Client: The target is a GYD domain-containing protein from Methanotrichaceae, possibly just one domain of it, and the binder is an antibody Fv.

Target sequence: MKNYIMLTTLTEEGSRTVKNQPERILQVNKAVESWGAKIVGQYALFGPYDFLTLLQADDDMTILKIAAELGSRGTLKTMTLPAVTIDEFVKGISE

Starting binder: VH: QVQLVQSEAEVKKPGSSVKVSCKASGGRFDLAFVSWVRQAPGQGLEWMGGIFVLTDDTNYAQKFQGRVTITADKSTSTAYMELSSLRSEDTAVYYCARSKDWFLSPDYLALAYWGQGTLVTVSS VL: DIQMTQSPSSLSASVGDRVTITCRASQSIDIYLNWYQQKPGKAPKLLIYAADKLKSGVPSRFSGSGSGTDFTLTISSLQPEDFATYYCQQTLKLPLTFGQGTKVEIK

Here is the predicted structure of the unmutated complex.
């Protein structure tokens, strides 16, 4: 189980939809999970990104497929970072 | 190419129920919003309800609340509408219609694809 | 629920005429307005979504305009195949609601 941080920027079209129908974010989340990721946390942001989503998946290809599915519709763009927890990092460096 | 094929016309007695099927092919059925829309002879379109296939979340027009049940089976790409306690005024053509598979696009609830319609006749 | 009111209920026009149909929402629906065409004995067909965007394959003589509460479908030059009933529909909120329809007859 690997950890990922997905940062999302809405396009103008995506922003209009989220403003008028914010519940559709939950529908997108269900699609993401049906494609093999687990959403561990999600936040709306101030600044250059609109959402941060904490994901877990078994392999990188699952996350790459999800990013392609989300980005192919002209409503959002993603930047995805593979990540380890601080506890995992400390343990790994300390060995 | 998305296609929607509905079950055959039915004749029903008052007080009974009807269950109409709508088999989808093509596209992303799991990401669709499927609606049921009816049209009585010589009348306009009347939205009955719909289902977000992925979540099984349903919404019904108040007029049909308590009489209509809408379900979907992702494994067979088939949606169903069941209407109970039938009356003569329920005689109509019943359409299934579905959205595209866009998530945050303003057209995801647009009824881009329509079945051929199923005539349900309720007669005593 | 959001009520949709179309006008006129029906109209007659000649081939080549410019035809306009209006649709009013009982509250603002931003751009979440669709137009459908239905010919006798056939299922409806989506023409326009998001107020002004043509569905792929729809002739360019069809156009939509408006936002908020007032919307218009325009057929710039009516053709014989445009004999149909036209419906607007809002998609901002569930339950989805249709206008009562406008029948276009060609003389």
């Amino acid at each position: 189980m690997k950890n990922y941080i997905m940062l999302t920027t809405l396009t103008e079209e995506g922003s209009r939809t989220v403003k008028n129908q914010p519940e559709r974010i939950l529908q997108v989340n269900k699609a993401v999970e049906s494609w093999g990721a687990k959403i561990v946390g999600q936040y709306a942001l101030f600044g250059p990104y609109d959402f941060l989503t904490l994901l877990q998946a078994d392999d990188d290809m699952t996350i790459l497929k999800i990013a392609a599915e989300l980005g192919s519709r002209g409503t959002l763009k993603t930047m995805t970072l593979p990540a380890v927890t601080i506890d995992e990092f400390v343990k790994g460096i300390s060995e | 190419q998305v296609q929607l094929v509905q079950s055959e016309a039915e004749v029903k007695k008052p007080g009974s129920s009807v269950k109409v099927s709508c088999k989808a092919s093509g596209g992303r059925f799991d990401l669709a919003f499927v609606s049921w829309v009816r049209q009585a002879p010589g009348q306009g379109l009347e939205w009955m309800g719909g289902i977000f296939v992925l979540t099984d979340d349903t919404n019904y027009a108040q007029k049909f609340q308590g009489r209509v049940t809408i379900t979907a089976d992702k494994s067979t790409s088939t949606a169903y509408m069941e209407l109970s306690s039938l009356r003569s005024e329920d005689t109509a053509v019943y359409y299934c219609a579905r959205s595209k598979d866009w998530f945050l696009s303003p057209d995801y609830l647009a009824l881009a694809y329509w079945g051929q319609g199923t005539l349900v006749t309720v007669s005593s | 629920d959001i009520q949709m009111t179309q006008s006129p209920s029906s109209l007659s026009a000649s081939v080549g005429d410019r035809v306009t149909i209006t649709c009013r929402a009982s509250q603002s629906i931003d751009i979440y307005l669709n137009w459908y065409q239905q010919k006798p004995g056939k299922a409806p067909k989506l023409l326009i979504y998001a107020a002004d965007k043509l569905k792929s394959g729809v002739p360019s003589r069809f156009s939509g305009s408006g936002s908020g509460t007032d919307f218009t479908l325009t057929i710039s030059s009516l053709q014989p195949e445009d004999f149909a009933t036209y419906y607007c529909q809002q998609t901002l909120k569930l339950p989805l609601t249709f206008g009562q329809g406008t029948k276009v007859e060609i003389k």

What is the site like?

Consultant: It is mostly helical, with hydrophobic V28, A31, W35 and L70 among polar residues such as E13, R16, N20, Q21, R24 and R73. Target residues go unprefixed, while H: and L: mark the binder's heavy and light chains, each numbered sequentially. Every structure and outcome here is computed, with no measurement behind it.

Client: Take F to P at position H:103 with Y to R at position H:108.

Consultant: In CDR-H3, H:F103 touches V28, A31, W35, L70 and R73 and hydrogen-bonds to R24 through its backbone; H:Y108 rests against R24. The mutant ranks level with the starting design, which remains the incumbent, the best so far. Proline contacts Q27 and V28, and arginine meets R24 despite their like charges. New contacts from neighbors, including H:W102 with V28, may compensate.

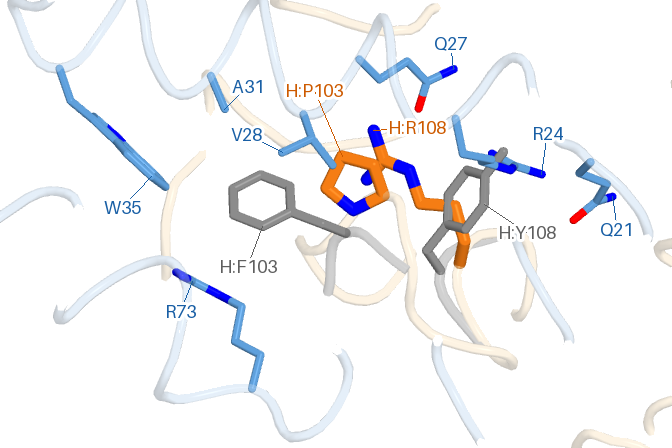
F to P at position H:103 and Y to R at position H:108 near R24, V28 and W35, with old side chains gray, new ones orange and target residues blue. The close-ups each come from a single predicted structure, whose polar contacts are dashed; the text goes by what most predictions agree on, which may be fewer bonds.

Client: What about D to N at position L:30?

Consultant: This CDR-L1 aspartate forms a salt bridge with R16 and a hydrogen bond with N20. The replacement is predicted to be tolerated, without gain. Neutral asparagine keeps only the N20 interaction, suggesting the bridge contributes little.

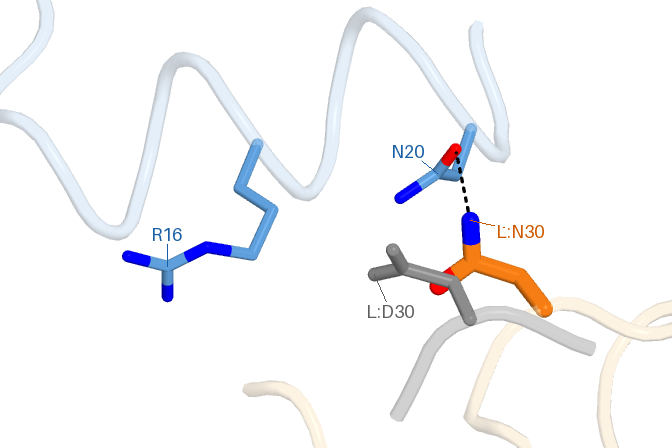
D to N at position L:30, with R16 and N20.

Client: And R to G at position H:28, L to M at position H:104, S to G at position H:105 and L to I at position L:92?

Consultant: H:R28 pairs with E69. H:L104 sits among T17, V18, R24, V28 and T75, and the backbones of H:S105 and L:L92 bond to R24 and Q21 respectively. The prediction hardly moves. Both glycines contribute little contact, but methionine still reaches T17, V28 and T75, and isoleucine keeps the Q21 bond. Conserving hydrophobic bulk probably helps.

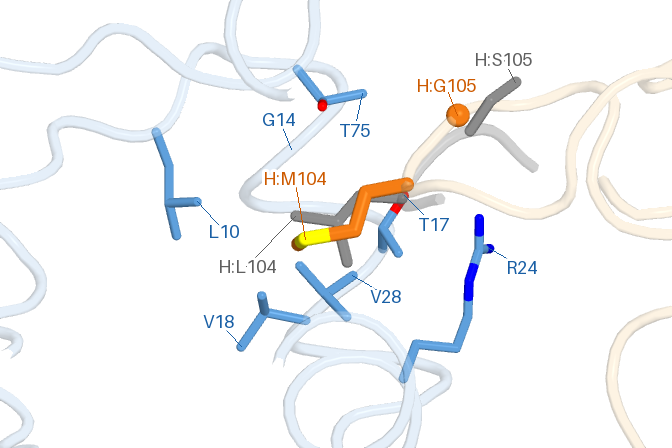
L to M at position H:104 and S to G at position H:105, near T17, R24, V28 and T75.

Client: How about D to T at position H:101 and F to Q at position H:103?

Consultant: The backbone of H:D101 bonds to R73, and H:F103 covers the hydrophobic patch. This mutant ranks about the same. Threonine only grazes Q27, glutamine hydrogen-bonds to R73, and H:W102 picks up A31 and W35, perhaps standing in for the lost ring.

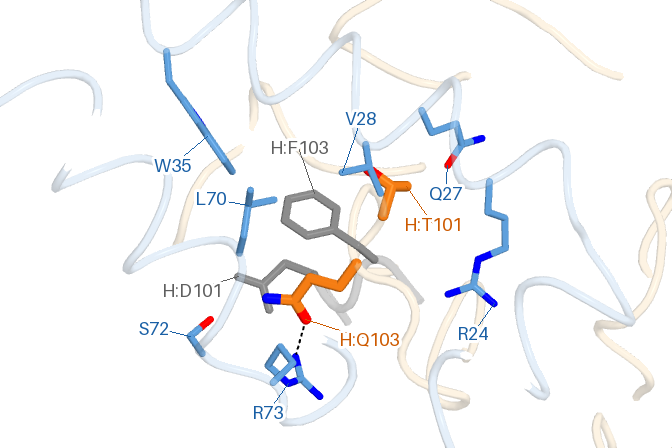
D to T at position H:101 and F to Q at position H:103, near R24, W35 and R73.

Client: Suppose F to M at position H:103 comes with S to R at position H:105?

Consultant: Both original residues make backbone bonds to R24, and the phenylalanine also fills the patch. The modelled interface holds steady. Methionine covers much the same surface, arginine leans against R73, and the backbone of H:W102 now bonds to R24. The loop seems able to redistribute its contacts.

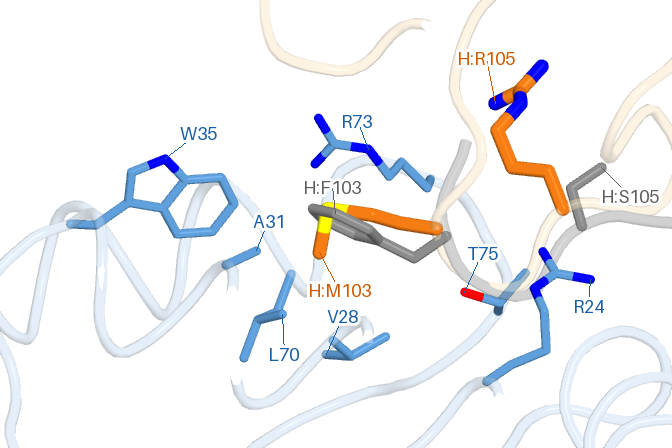
F to M at position H:103 and S to R at position H:105, near R24, V28, W35 and R73.

Client: What does R to S at position H:28 do alone?

Consultant: That CDR-H1 arginine bridges to E69 but lies near positive R73. Predicted binding is essentially unchanged. Serine makes no lasting contact, so attraction and repulsion may have roughly cancelled.

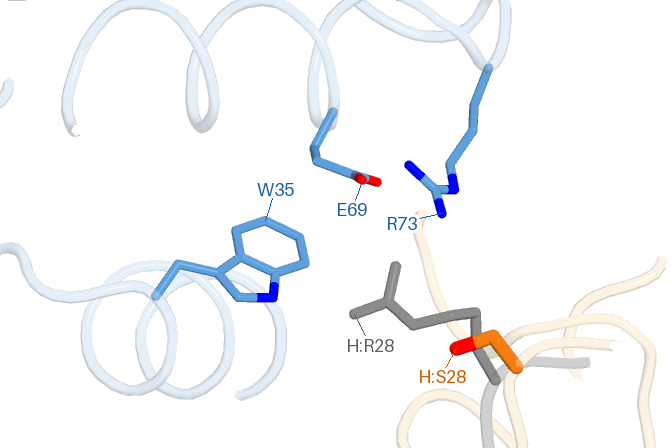
R to S at position H:28, with W35, E69 and R73.

Client: Consider L to E at position H:104, S to T at position H:105, L to N at position H:109 and Y to G at position L:32.

Consultant: H:L104 nestles by V28 and T75, H:S105 bonds to R24, and H:L109 has no stable contact. L:Y32 lies against N20 and Q21, hydrogen-bonding to N20. The mutant is predicted to bind worse. Asparagine brushes Q21 and the others disengage. Charging a hydrophobic position and removing a ring are both plausible causes, though neither is isolated.

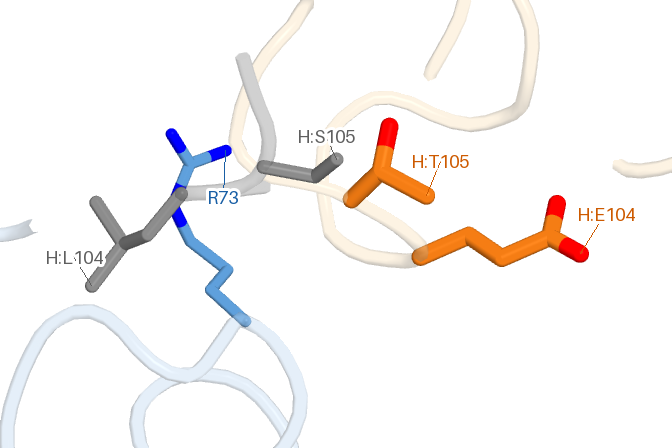
L to E at position H:104 and S to T at position H:105, with R73 and the old binder overlaid on the new pose.

Client: What happens with Y to W at position H:108?

Consultant: The tyrosine lies against R24. The mutant draws level in the prediction. Tryptophan keeps that contact, so the larger ring apparently adds little.

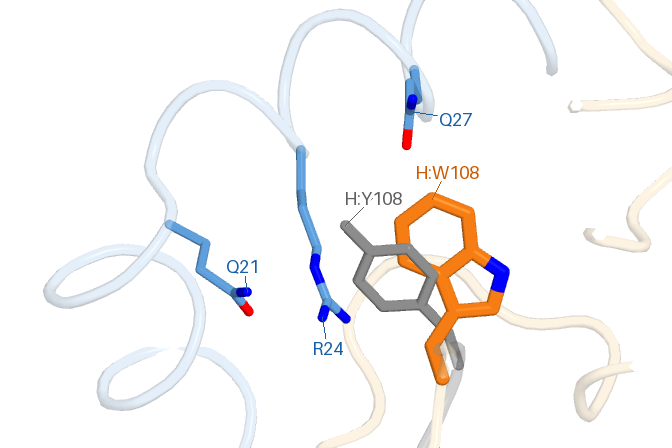
Y to W at position H:108, with Q21, R24 and Q27.

Client: And R to P at position H:28 with Y to V at position H:108?

Consultant: The old residues contact E69 and R24 respectively. The pair is predicted to be tolerated, leaving the starting design as incumbent. Proline loses the salt bridge, while valine still touches R24, which suggests that contact needs no ring.

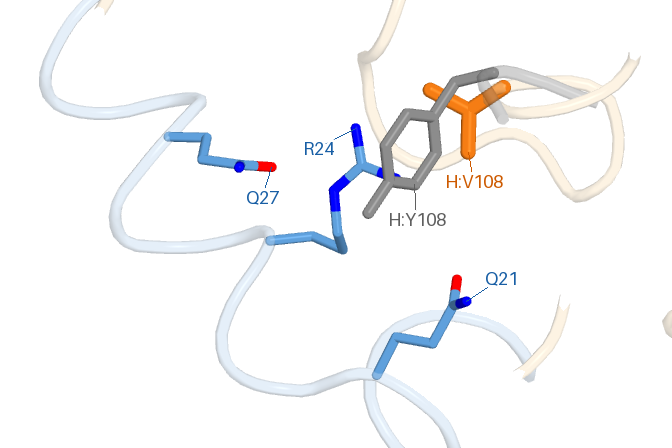
Y to V at position H:108, with Q21, R24 and Q27.

Client: What of P to D at position H:106 and K to R at position L:93?

Consultant: H:P106 touches E13, while L:K93 has no steady partner. The modelled interface improves, and this becomes the incumbent. Aspartate gains a salt bridge to R16 and a backbone bond to E13, despite sharing E13's charge, while L:D30 gives up its own bridge to R16. Since L:R93 makes no lasting contact, aspartate is the likelier cause, though they change together.

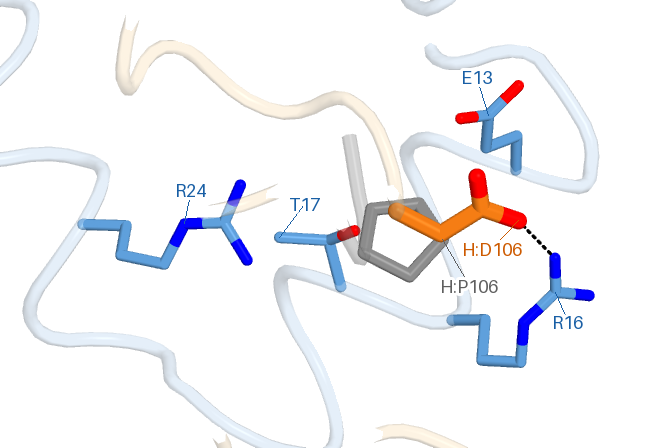
P to D at position H:106, with E13, R16, T17 and R24.

Client: From there, take R to M at position H:28, L to N at position H:104, D to R at position H:106 and Y to Q at position H:108.

Consultant: In the incumbent, H:R28 pairs with E69, H:L104 contacts T17, R24, V28 and T75, H:D106 bridges to R16, and H:Y108 touches Q21 and R24 and bonds to Q27. The mutant comes out far behind in the prediction. Methionine and glutamine lose contact, asparagine barely reaches the target, and arginine merely touches E13. Losing both the leucine's packing and the aspartate's bridge could explain it.

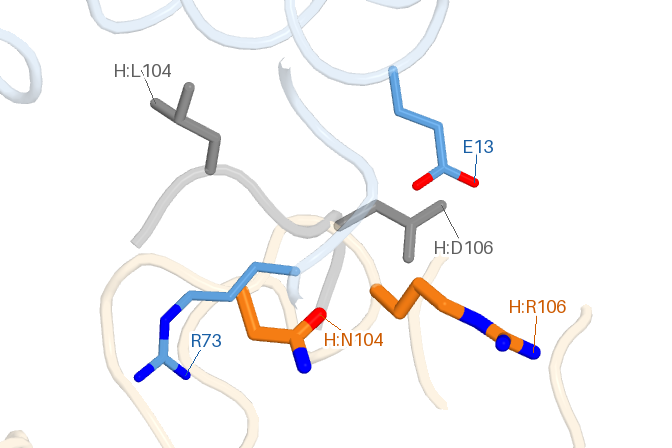
L to N at position H:104 and D to R at position H:106, with E13, R73 and the old binder overlaid on the new pose.

Client: How does Y to K at position L:32 fare?

Consultant: The ring rests against N20 and Q21. This replacement is predicted to be severely damaging. Lysine only skims Q21, and H:L104 loses its backbone bond to T17. A flexible, positive chain probably cannot supply the ring's flat surface, especially in a region containing R16 and R24.

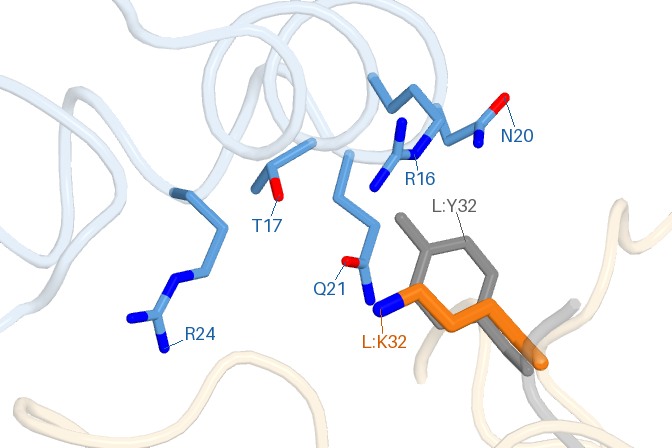
Y to K at position L:32, with R16, N20, Q21 and R24.

Client: Now V to A at position H:53, T to G at position H:55, L to Y at position L:92 and L to Y at position L:94?

Consultant: H:T55 touches K30, and L:L92 contacts Q21, including a backbone bond; the other two have no stable partner. The mutant ranks better and takes over as incumbent. L:Y92 keeps the bond and lies against N20, H:G55 scarcely touches K30, and H:A53 and L:Y94 remain unengaged. The added ring by N20 may help, but credit cannot be assigned.

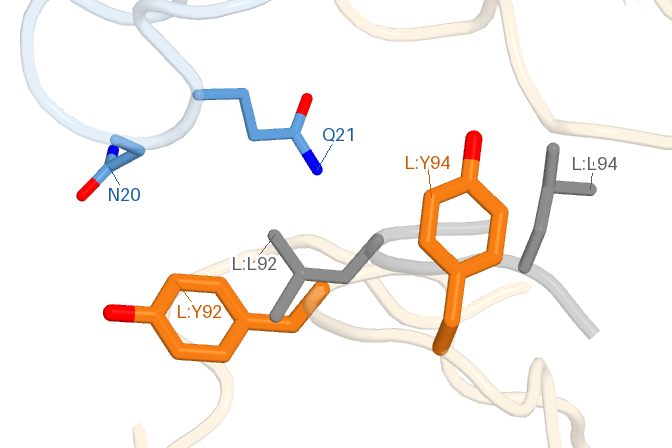
L to Y at position L:92 and L to Y at position L:94, with N20 and Q21.

Client: What about L to D at position H:54?

Consultant: This CDR-H2 leucine contacts K30, A31 and S34. The mutant is predicted to bind better, so the replacement carries forward. Aspartate barely meets those residues, while H:W102 replaces H:L31 against W35. A negative charge may suit nearby K30, but no salt bridge appears, and the contacts do not fully explain the gain.

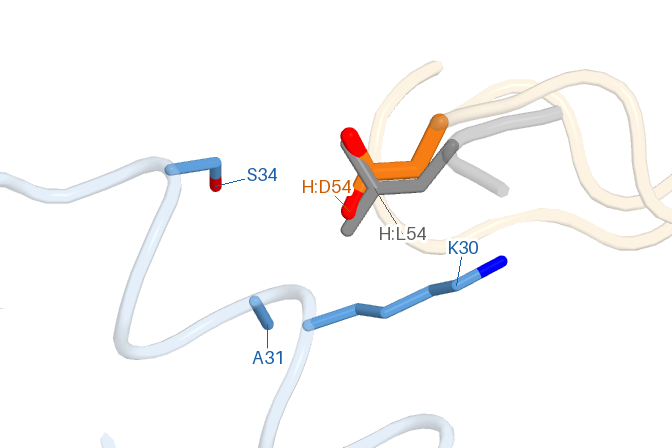
L to D at position H:54, with K30, A31 and S34.

Client: Take F to P at position H:103, D to S at position H:106, D to I at position L:30 and Y to R at position L:92.

Consultant: H:F103 now touches Q27 and V28, H:D106 bridges to R16, L:D30 bonds to N20, and L:Y92 bonds to Q21. The modelled interface deteriorates sharply. Proline keeps the packing and serine bonds to E13, but the bridge is gone. Isoleucine touches N20 without a hydrogen bond, and arginine hardly reaches Q21. Proline was tolerated in an earlier pairing, so the lost polar contacts are likelier causes.

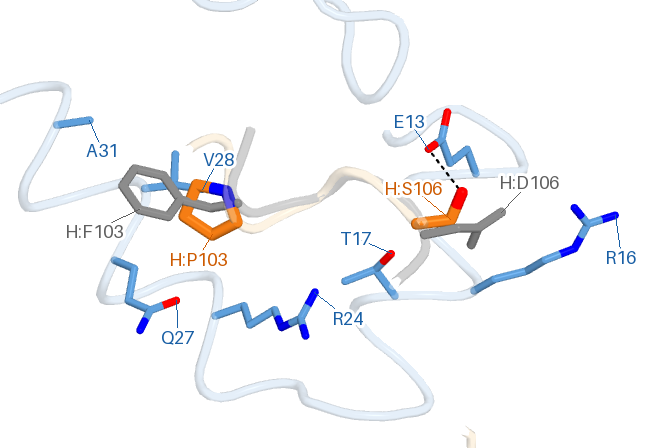
F to P at position H:103 and D to S at position H:106, near E13, R16, Q27 and V28.

Client: And F to L at position H:52?

Consultant: This CDR-H2 ring sits against Q27. The mutant ranks far worse. Leucine still touches Q27, but H:W102 loses W35. The ring may support the neighboring loop, although these modest contact changes hardly account for so large a drop.

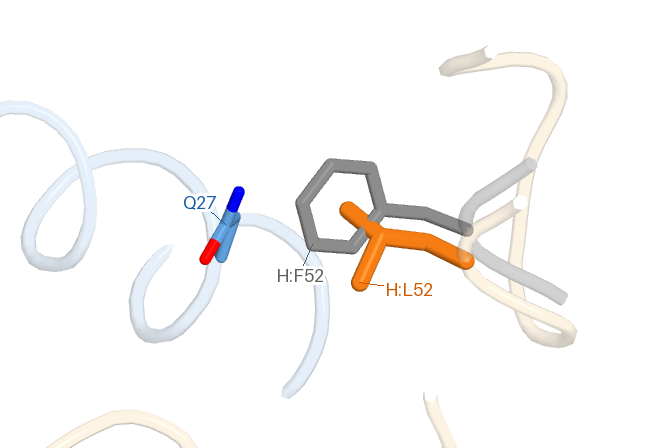
F to L at position H:52, with Q27.

Client: How about L to T at position H:104 and T to W at position L:91?

Consultant: H:L104 contacts R24, V28 and T75 and bonds to T17 through its backbone; the backbone of L:T91 bonds to Q21. The mutant is predicted to bind far worse. Its placement is too uncertain to read contacts from. Threonine may underfill the leucine's space, or tryptophan may crowd its surroundings.

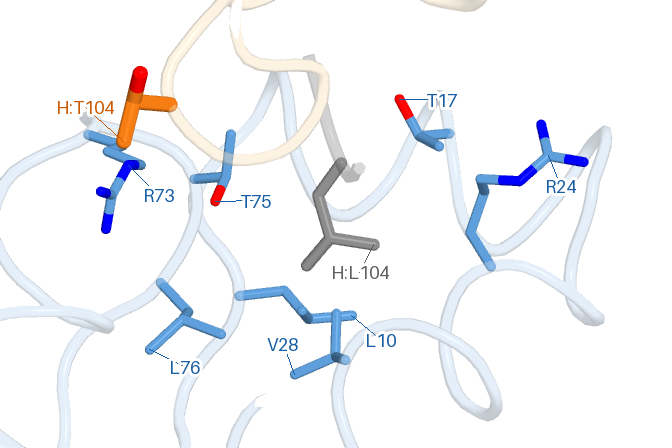
L to T at position H:104, overlaid on the earlier design's pose, near T17, R24, V28 and T75.

Client: What about R to S at position H:28 with Y to F at position L:32?

Consultant: H:R28 pairs with E69, and L:Y32 lies against N20 and Q21. The pair comes out far behind in the prediction. Serine disengages, phenylalanine keeps both partners, and H:W102 loses W35 and T75. Serine alone was tolerated, which casts suspicion on the missing hydroxyl. However, that was in a different background, and the incumbent's tyrosine shows no hydrogen bond to the target, so the cause is uncertain.

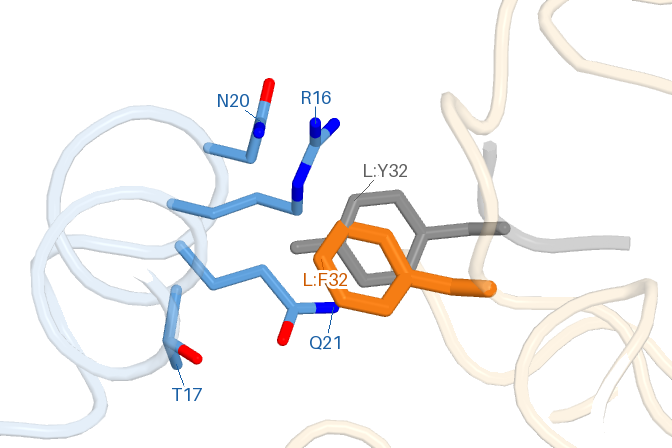
Y to F at position L:32, with R16, T17, N20 and Q21.

Client: Which design is best overall?

Consultant: The incumbent carrying H:A53, H:D54, H:G55, H:D106, L:Y92, L:R93 and L:Y94. It is predicted to bind far better than the starting design, with a confidently modelled interface.

Final binder: VH: QVQLVQSEAEVKKPGSSVKVSCKASGGRFDLAFVSWVRQAPGQGLEWMGGIFADGDDTNYAQKFQGRVTITADKSTSTAYMELSSLRSEDTAVYYCARSKDWFLSDDYLALAYWGQGTLVTVSS VL: DIQMTQSPSSLSASVGDRVTITCRASQSIDIYLNWYQQKPGKAPKLLIYAADKLKSGVPSRFSGSGSGTDFTLTISSLQPEDFATYYCQQTYRYPLTFGQGTKVEIK

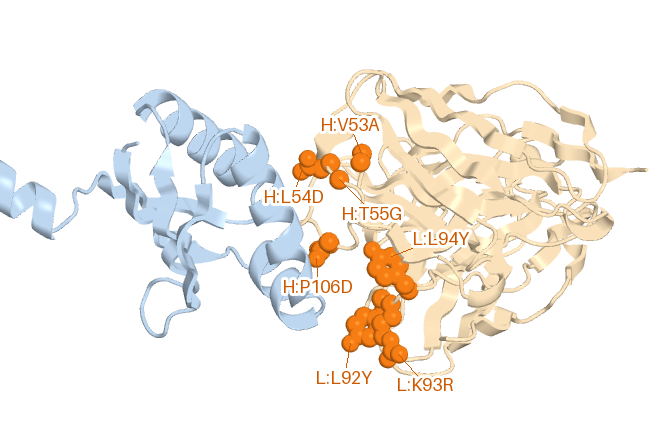
The whole final complex, with the target pale blue, the binder pale orange and side chains that differ from the start as orange spheres.

Client: So what does this target want?

Consultant: The predictions favor a hydrophobic CDR-H3 core, with H:W102 against V28, W35, L70, R73 and T75, and leucine or perhaps methionine at H:104. Around it they favor aspartate at H:106 facing R16, phenylalanine at H:52 against Q27, and aspartate over leucine at H:54. The light chain does best with tyrosine at L:32, a hydrogen-bonding side chain at L:30 for N20, and backbone bonds from L:T91 and L:Y92 to Q21.

H:28, H:103 and H:108 look permissive, at least in the starting design. The clearest things to avoid are lysine at L:32 and leucine at H:52. Polar residues at H:104, losing the charge of H:D106 and phenylalanine at L:32 also look risky, though each appears only alongside other replacements.